# Antibody Fv variants against a phage head-tail connector protein

The target was the phage gp6-like head-tail connector protein from Eubacteriales: MKISEINLDIAKEYLRQDDDSDDRIIQLMLDSAKSYVVNFTGTTMEQLDEQEDICLAVLLLLAEFYDNRTIAINDKLNLRFNEMLVSLLGRHSINLL

The starting Fv, numbered sequentially along VH and along VL, was: VH: EVQLVQSGAEVKKPGESLKISCKGSGYEFGYFWLGWVRQMPGKGLEWMGIIIDELSSIRYSPSFQGQVTISADKSITTAYLQWSSLKASDTAMYYCARQSFGPYFSYWGQGTLVTVSS VL: DIVMTQTPLSSPVTLGQPASISCRSSQSLQLIENNYLLSWLQQRPGQPPRLLIYDASNRASGVPDRFSGSGAGTDFTLKISRVEAEDVGVYYCMQTLLHPYTFGGGTKVEIK

Backbone model:
């Protein structure tokens, strides 16, 4: 699955949400998760779409936002996300620049 | 508390080498992008490049590629900016800055003034 | 490289009056829906830059609410609703959509 293909329906499926009550906040959290991953890697959405494990990073970050009901980020949470991205990117030897 | 503390002011002659430092504290140093910014006297800001040490990944702005070396040593939580042969046009204030959540930079060092003159 | 153009170059302002600074980019700074990779920095005399606004409109921690950012696409604005003495300095917009990251030329805000 490509990072660009993760939509609200896929996000809700991953979060196990089957009604529309949280749609607006889930969409915001999904957009924020995609933005962070693209920006952290310093590359384009198109190049990230070639990397299968990157969609997992977006979904994991989305789940973290949803579990905490926030996109407000302190340094502790930021570190946890960066550790996850470093692990995924290091495993695949992805050249970010 | 996240802090970036830079090495002190430098006065050098053209052709000399120089390595200035940016020591980070209060965070896990190698897991965050850290960038370098030049400000020539009376001028605006110029992005020089960025590094993330845990990935051994460095990206230079094209006008600084081959002109400087960016490096880091995570064991002492320190990033470096280095010239092999300084020019008078390298006279500037140099800042380091650390990534926040997203591609913006909330934490800045105090600056290192480098003066290169005959 | 994405060119960032700021206007005005200098903004002398009477204390307590508003100031408005414009930044234009040579291409859209939109990454995804409602996400514009544009920051505003403040540099007080003799100090390092300080982040004021990220993602075009979000105030950074500790930034007074008299600072506001707006805009989309290629056109962005920083507003100071009532300029105070501590607001004297140079303001820069910065794009982080594409490497190399680039800054606007700066706008000097001063009390007249």
């Amino acid at each position: 699955m490509k990072i660009s293909e993760i939509n609200l329906d896929i996000a809700k499926e991953y979060l196990r949400q089957d009604d529309d009550s949280d749609d607006r906040i889930i969409q915001l959290m999904l957009d924020s998760a995609k933005s962070y991953v693209v920006n952290f890697t310093g590359t384009t959405m198109e190049q990230l779409d070639e990397q299968e494990d990157i969609c997992l990073a977006v979904l994991l970050l989305l789940a973290e936002f949803y579990d905490n009901r926030t996109i407000a980020i302190n340094d502790k949470l930021n570190l946890r996300f960066n550790e996850m991205l470093v692990s995924l990117l290091g495993r695949h030897s992805i050249n970010l620049l | 508390e996240v802090q970036l503390v830079q090495s002190g002011a430098e006065v050098k002659k053209p052709g000399e080498s120089l390595k200035i430092s940016c020591k980070g504290s209060g965070y896990e140093f190698g897991y965050f992008w850290l960038g370098w910014v030049r400000q020539m006297p009376g001028k605006g800001l110029e992005w020089m490049g960025i590094i993330i040490d845990e990935l051994s990944s460095i990206r230079y702005s094209p006008s600084f590629q081959g002109q400087v070396t960016i490096s880091a040593d995570k064991s002492i939580t320190t990033a470096y900016l280095q010239w092999s042969s300084l020019k008078a046009s390298d006279t500037a204030m140099y800042y380091c800055a650390r990534q926040s959540f997203g591609p913006y930079f909330s934490y800045w060092g105090q600056g290192t003034l480098v003066t290169v003159s005959s | 490289d994405i060119v960032m153009t700021q206007t005005p170059l200098s903004s002398p302002v009477t204390l307590g009056q508003p100031a408005s600074i414009s930044c234009r980019s040579s291409q859209s700074l939109q990454l995804i829906e409602n996400n514009y990779l544009l920051s505003w920095l403040q540099q007080r005399p003799g100090q390092p830059p300080r982040l004021l606004i990220y993602d075009a409109s979000n105030r950074a921690s500790g930034v007074p609410d008299r600072f506001s950012g707006s805009g989309a696409g290629t056109d962005f604005t920083l507003k100071i609703s009532r300029v105070e003495a501590e607001d004297v300095g140079v303001y820069y917009c910065m794009q982080t959509l594409l490497h190399p990251y680039t800054f606007g030329g700066g706008t000097k805000v001063e009390i007249k």

All structures and outcomes here were computed, and none was checked by experiment.

## VH CDR2 and VL CDR1

The first variant changed VH serine 57 to tryptophan, VL leucine 37 to glutamine and VL threonine 96 to histidine, and predicted affinity rose sharply. Ser57 had only grazed target Leu96 and Leu97, whereas the tryptophan lay against target Thr41, Leu89 and Leu96, plausibly covering a largely nonpolar patch. Gln37 hydrogen-bonded to target Asn39, where leucine had merely rested, although VL Ile32 and Asn35 lost their hold on target Ser35. VL position 96 made no lasting contact either way. No mutation could be credited alone, and all three entered the working design.

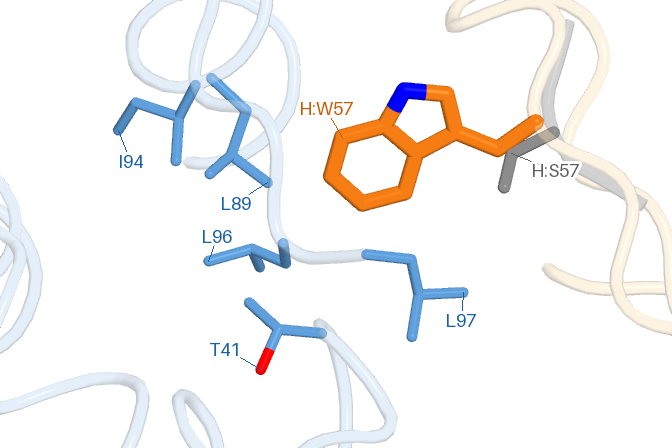
VH serine 57 to tryptophan, with the old side chain gray, the new one orange, and target residues including Thr41, Leu89 and Leu96 blue. Dashes in these pictures mark polar contacts in a single prediction; the description keeps to bonds found in a majority of the models.

## The CDR1 loops and their neighbors

With VH phenylalanine 32 to tyrosine, VH glutamine 99 to tyrosine and VL isoleucine 32 to glycine, the binder was expected to fall far behind the working design. Phe32 had leaned on target Leu79 and Asn82, Ile32 had brushed target Ser35, and Gln99 had no consistent partner. The variant could not be placed reliably, so the cause stayed unclear.

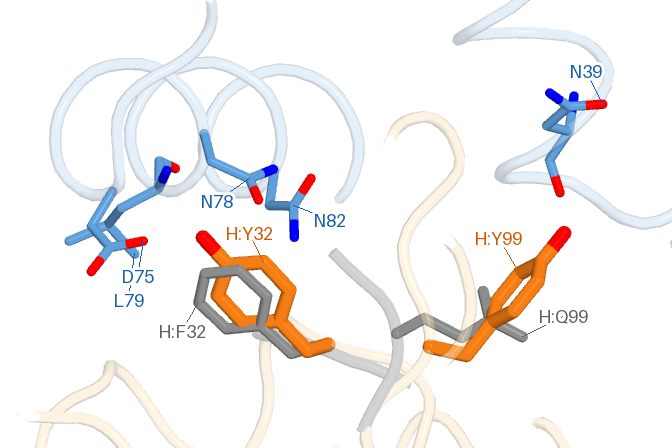
VH phenylalanine 32 and glutamine 99 to tyrosine, overlaid on the earlier pose near target Asn39, Leu79 and Asn82.

Introducing VL leucine 31 to asparagine, isoleucine 32 to histidine and leucine 98 to glutamine greatly lowered predicted affinity. Only Leu31 had been well seated, against target Ser35 and Asn39. Losing nonpolar surface may have hurt, but no dependable complex emerged to show it.

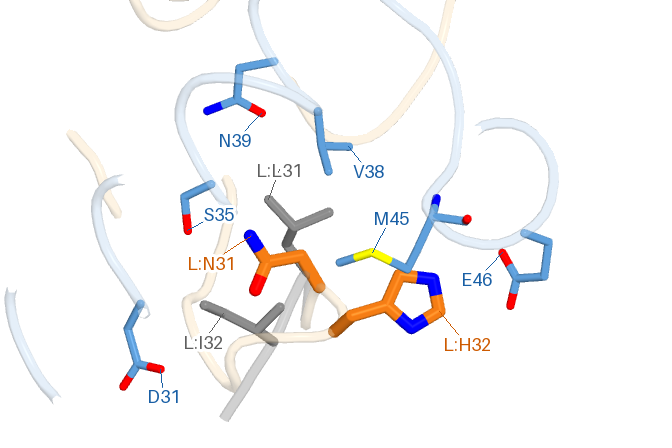
VL leucine 31 to asparagine and isoleucine 32 to histidine, overlaid on the earlier pose near target Asp31, Ser35 and Asn39.

Carrying VH phenylalanine 32 to asparagine and VL isoleucine 32 to asparagine, the binder was predicted to attach much less firmly. It sat differently on the target. VL Asn32 hydrogen-bonded to target Asp31, but VH Asn32 offered nothing in place of the ring's contacts with target Leu79 and Asn82, apparently a poor trade.

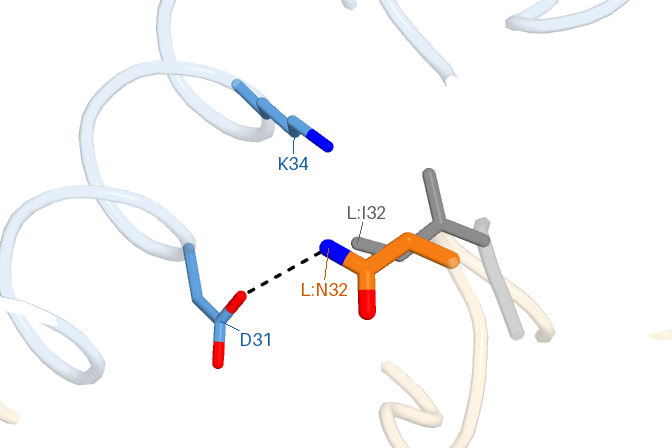
VL isoleucine 32 to asparagine near target Asp31 and Lys34, with the old binder overlaid on the new pose.

## VH CDR3 and the surrounding loops

Set against the working design, the variant with VH phenylalanine 101 to tyrosine and VL tyrosine 101 to arginine showed far inferior predicted binding. VH Tyr101 retained target Tyr36, Ile73 and the backbone hydrogen bond to Asn78, while its packing moved from target Phe81 to Asn78. VL position 101 skimmed target Asn39 before and after. These small differences did not explain the loss.

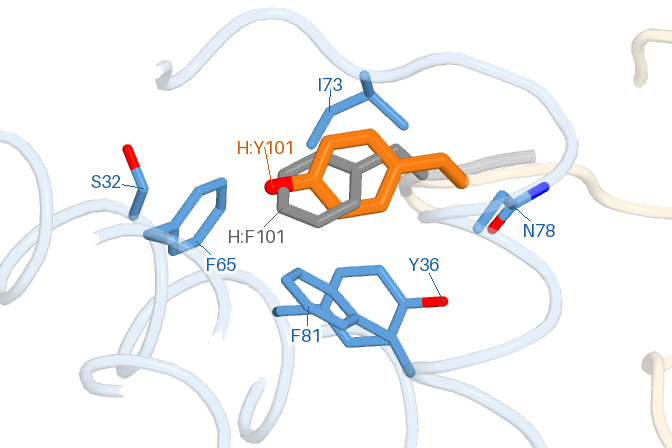
VH phenylalanine 101 to tyrosine among target Tyr36, Ile73, Asn78 and Phe81.

When the binder carried VH tyrosine 31 to threonine, isoleucine 52 to valine and proline 103 to glutamine, its computed affinity fell steeply. Tyr31 had covered target Val86 and made a backbone hydrogen bond to target Asn82, while the other two touched only lightly. The new placement was uncertain, though losing a ring or proline's rigidity could have mattered.

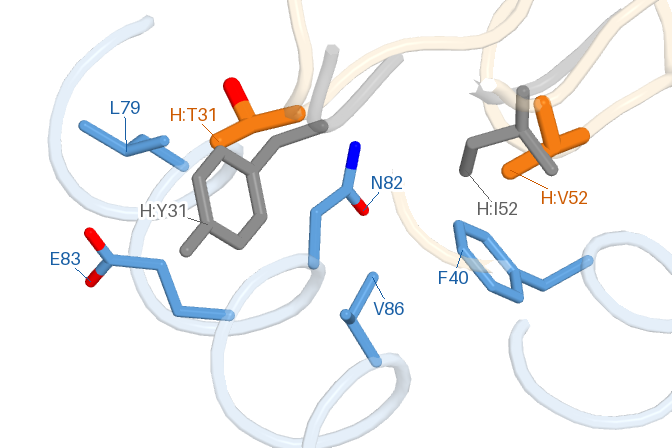
VH tyrosine 31 to threonine and isoleucine 52 to valine, overlaid on the earlier pose near target Phe40, Asn82 and Val86.

Combining VH proline 103 to histidine with VL leucine 31 to valine and VL isoleucine 32 to arginine was predicted to leave the binder far behind. The original residues had lined the target helix bearing Ser35 and Asn39. Their replacements may have fitted it poorly, but there was no trustworthy structure to inspect.

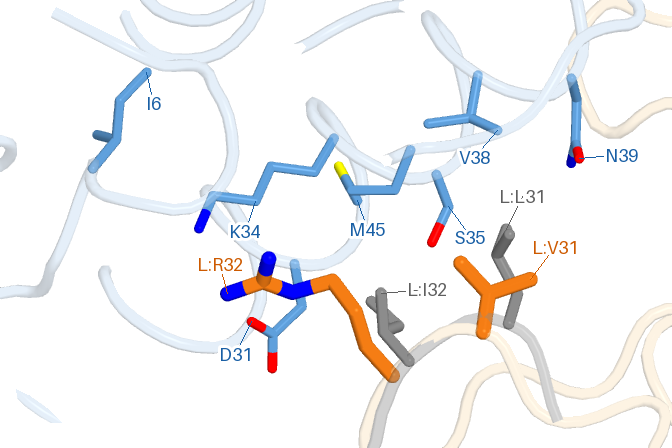
VL leucine 31 to valine and isoleucine 32 to arginine, overlaid on the earlier pose near target Asp31, Ser35 and Val38.

Introducing VH arginine 59 to glutamate and phenylalanine 101 to leucine cut predicted affinity severely and left the pose unresolved. Arg59 had rested on target Leu97, and Phe101 among target Tyr36, Ile73 and Phe81. Either the charge reversal or the missing ring could have been responsible.

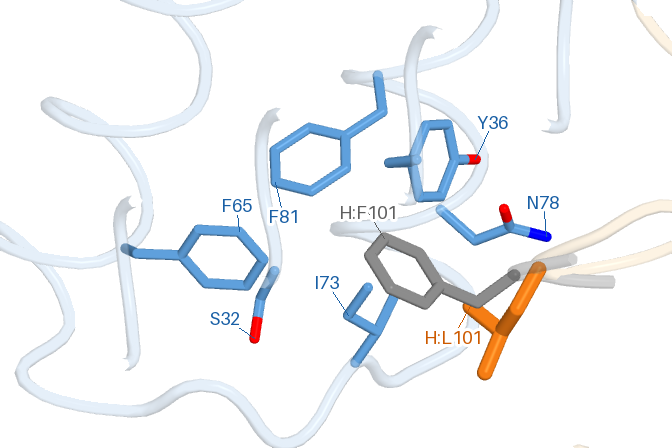
VH phenylalanine 101 to leucine near target Tyr36, Ile73 and Phe81.

Carrying VH glutamate 28 to phenylalanine, tyrosine 31 to histidine and phenylalanine 101 to glutamine, the binder was expected to hold far more weakly. No convincing arrangement was found. Glu28 had lacked a stable contact, so suspicion fell more on putting polar groups beside target Val86 and the hydrophobic cluster around target Ile73.

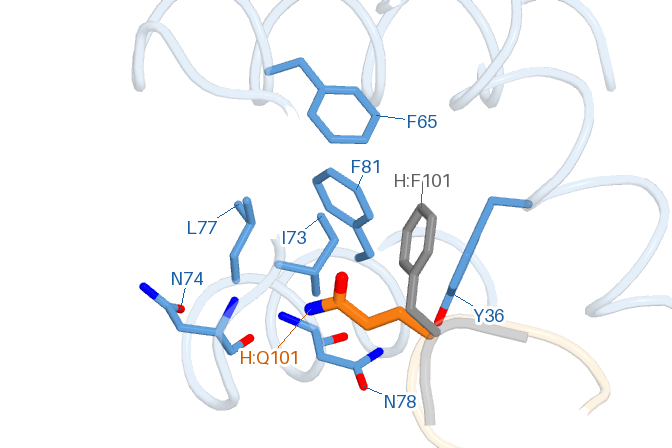
VH phenylalanine 101 to glutamine, overlaid on the earlier pose near target Tyr36, Ile73 and Phe81.

The variant with VH serine 100 to asparagine and VL leucine 31 to glutamine was inferior in modelled binding. Asn100 hydrogen-bonded to target Asn78, which serine had scarcely reached. Gln31 bonded to leucine's former partners, target Ser35 and Asn39, and touched target Val38. The added bonds perhaps failed to repay the cost of stripping water from the amides.

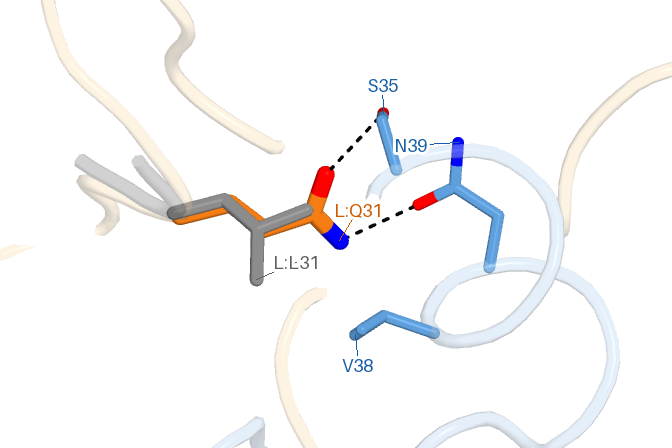
VL leucine 31 to glutamine beside target Ser35, Val38 and Asn39.

## The CDR1 loops and the face around target Phe40

Once the binder carried VH phenylalanine 32 to asparagine, tryptophan 33 to valine and phenylalanine 101 to arginine, predicted affinity plunged. Three interface rings were gone, including Trp33, which had lain against target Phe40 and hydrogen-bonded to its backbone. Valine's side chain could not supply that bond, though the variant's actual contacts remained undetermined.

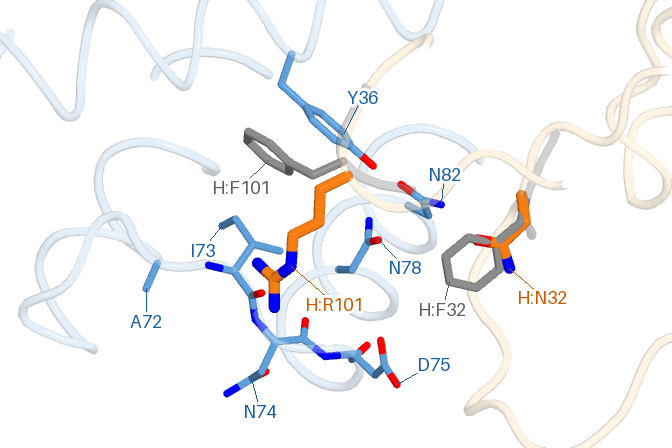
VH phenylalanine 101 to arginine and phenylalanine 32 to asparagine, overlaid on the earlier pose near target Ile73, Asn78 and Asn82.

With VH glutamate 28 to tyrosine, VH arginine 59 to phenylalanine and VL isoleucine 32 to tyrosine, the binder was expected to trail the working design badly. Of the old residues, only Arg59 had a firm partner, target Leu97. Without a credible pose, the loss could not be traced.

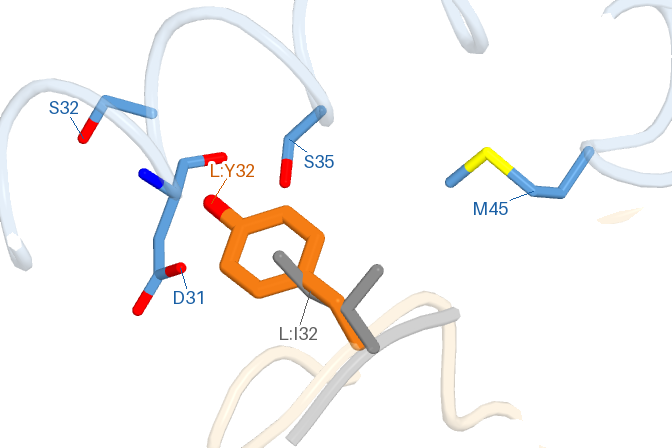
VL isoleucine 32 to tyrosine, overlaid on the earlier pose near target Asp31 and Ser35.

Introducing VH tryptophan 33 to isoleucine and leucine 55 to phenylalanine lowered computed affinity drastically. Isoleucine lacked the indole's hydrogen bond donor for target Phe40, and phenylalanine may have crowded leucine's place on target Val86 and Leu89. Both explanations stayed tentative because the complex was poorly defined.

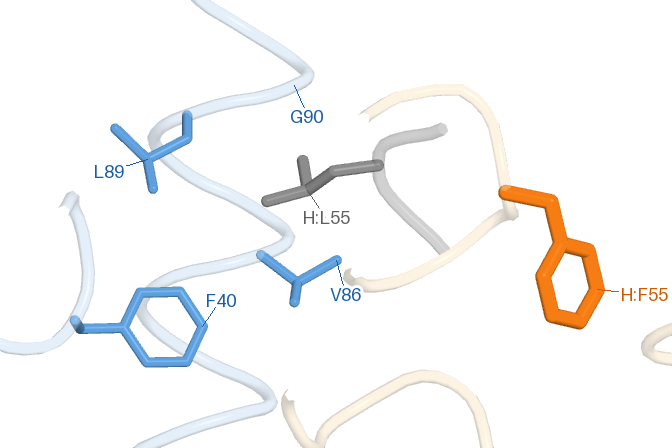
VH leucine 55 to phenylalanine, overlaid on the earlier pose near target Phe40, Val86 and Leu89.

## The helices bearing target Asp31 and Val86

Carrying VL isoleucine 32 to leucine and tyrosine 101 to histidine, the binder was predicted to attach more firmly. Ile32 had only brushed target Ser35, while Leu32 settled against target Asp31, perhaps helped by branching farther from the backbone. His101 gave up tyrosine's faint touch on target Asn39. Elsewhere, VH Ser100 gained a backbone hydrogen bond to target Asn78, and VH Phe101 lost target Phe81. Both mutations joined the working design, their separate effects unknown.

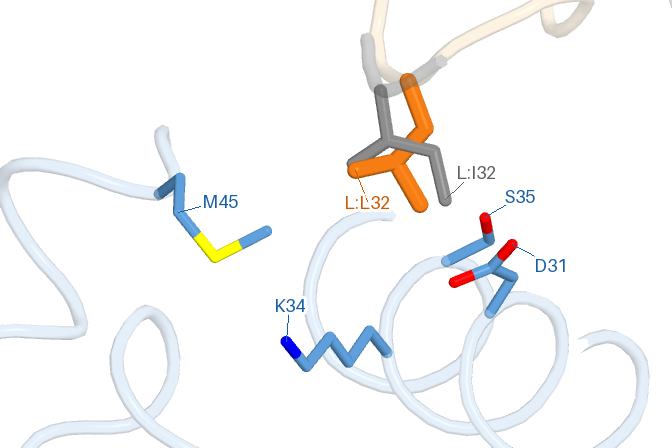
VL isoleucine 32 to leucine near target Asp31, Lys34 and Ser35.

Against this updated design, VH glutamate 54 to isoleucine, VH leucine 55 to methionine and VL asparagine 35 to aspartate gave inferior predicted binding. Ile54 kept target Val86 and Asp35 kept the hydrogen bond to target Ser35, while Met55 held target Val86 and Leu89 but lost Phe40. That loss or the altered charges may have outweighed a new salt bridge from VH Arg98 to target Asp75 and added packing of VH Phe101 against target Phe65 and Phe81.

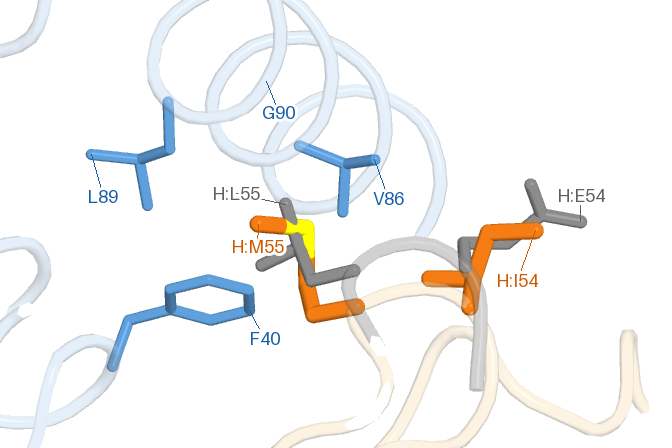
VH leucine 55 to methionine and glutamate 54 to isoleucine near target Phe40, Val86 and Leu89.

When the binder carried VH tryptophan 57 to serine, VL glutamine 30 to tyrosine and VL leucine 32 to threonine, its modelled affinity fell. Serine gave up the contact with target Leu89, Thr32 exchanged packing on target Asp31 for a hydrogen bond to target Ser35, and VL position 30 stayed unengaged. The binder shifted, and VH Arg59 bonded to the backbone of target Thr41, but the polar gains seemingly did not replace the lost packing.

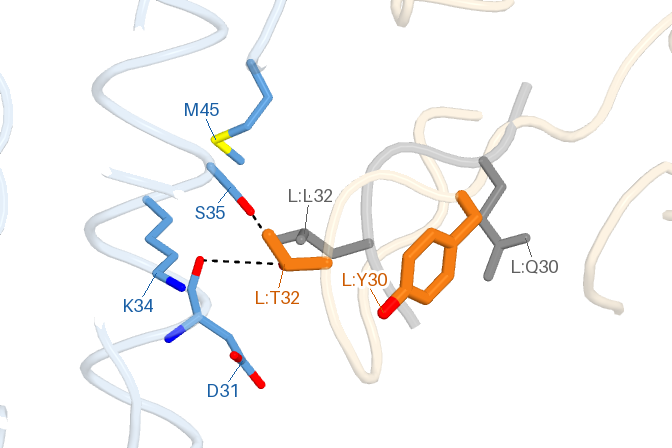
VL leucine 32 to threonine and glutamine 30 to tyrosine near target Asp31 and Ser35.

With VH glutamate 28 to methionine, tyrosine 31 to phenylalanine and phenylalanine 32 to tryptophan, the binder was expected to come out behind. Met28 moved from target Leu79 to Glu83. Phe31 kept only target Val86 and the backbone bond to Asn82, while Trp32 left target Asn78 and covered Leu79, Asn82 and Glu83. VH Trp57 and Phe101 gained contacts, but VH Ser100 lost its backbone bond and VL Leu31 and Leu32 lost packing, suggesting a disturbance across the interface.

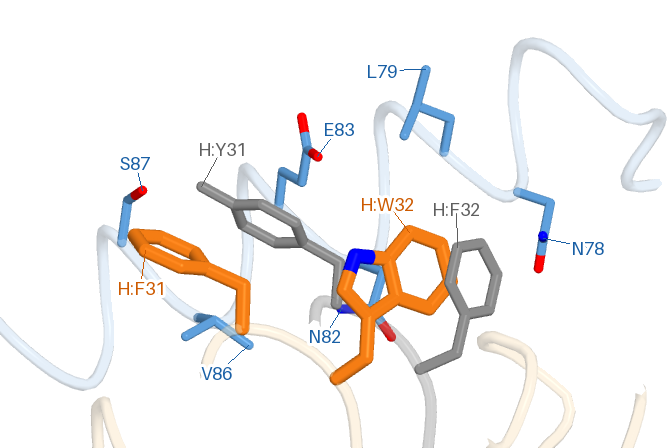
VH tyrosine 31 to phenylalanine and phenylalanine 32 to tryptophan near target Leu79, Asn82 and Val86.

## The whole interface

The best design, predicted to bind far better than the start, carried VH Trp57 with VL Leu32, Gln37, His96 and His101: VH: EVQLVQSGAEVKKPGESLKISCKGSGYEFGYFWLGWVRQMPGKGLEWMGIIIDELSWIRYSPSFQGQVTISADKSITTAYLQWSSLKASDTAMYYCARQSFGPYFSYWGQGTLVTVSS VL: DIVMTQTPLSSPVTLGQPASISCRSSQSLQLLENNYQLSWLQQRPGQPPRLLIYDASNRASGVPDRFSGSGAGTDFTLKISRVEAEDVGVYYCMQHLLHPHTFGGGTKVEIK

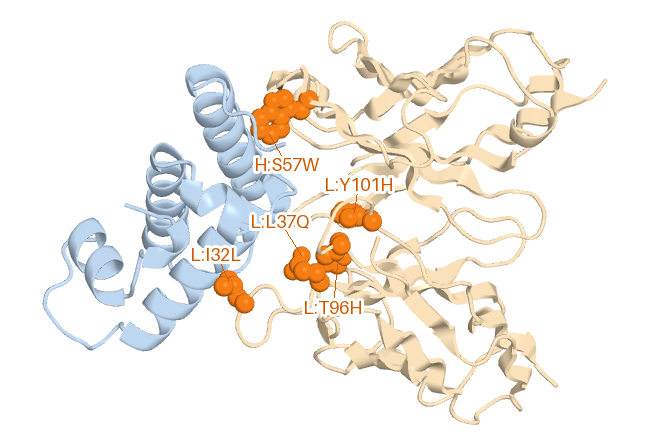
The final complex, with the target pale blue, the binder pale orange and side chains differing from the start as orange spheres.

The predictions favored a largely aromatic and aliphatic VH surface. Tyr31 and Phe32 lay along the target helix from Asn78 to Val86, Trp33 packed and hydrogen-bonded at target Phe40, Leu55 and Trp57 covered target Leu89, and Phe101 met target Ile73. Around them sat a small polar VH Ser100 at target Asn78, VH Pro103 at target Asn39 and the long VH Arg59 at target Leu97. In VL, the preference was for leucines at 31 and 32 along the target helix from Asp31 to Val38, with VL Asn35 bonding to target Ser35.

The predictions disfavored replacing the VH rings, even with similar ones, and trading nonpolar packing for extra hydrogen bonds. Variants with glycine or a polar, charged or aromatic residue at VL position 32 also fared worse. Because mutations always came in groups, each single-position preference remained an inference.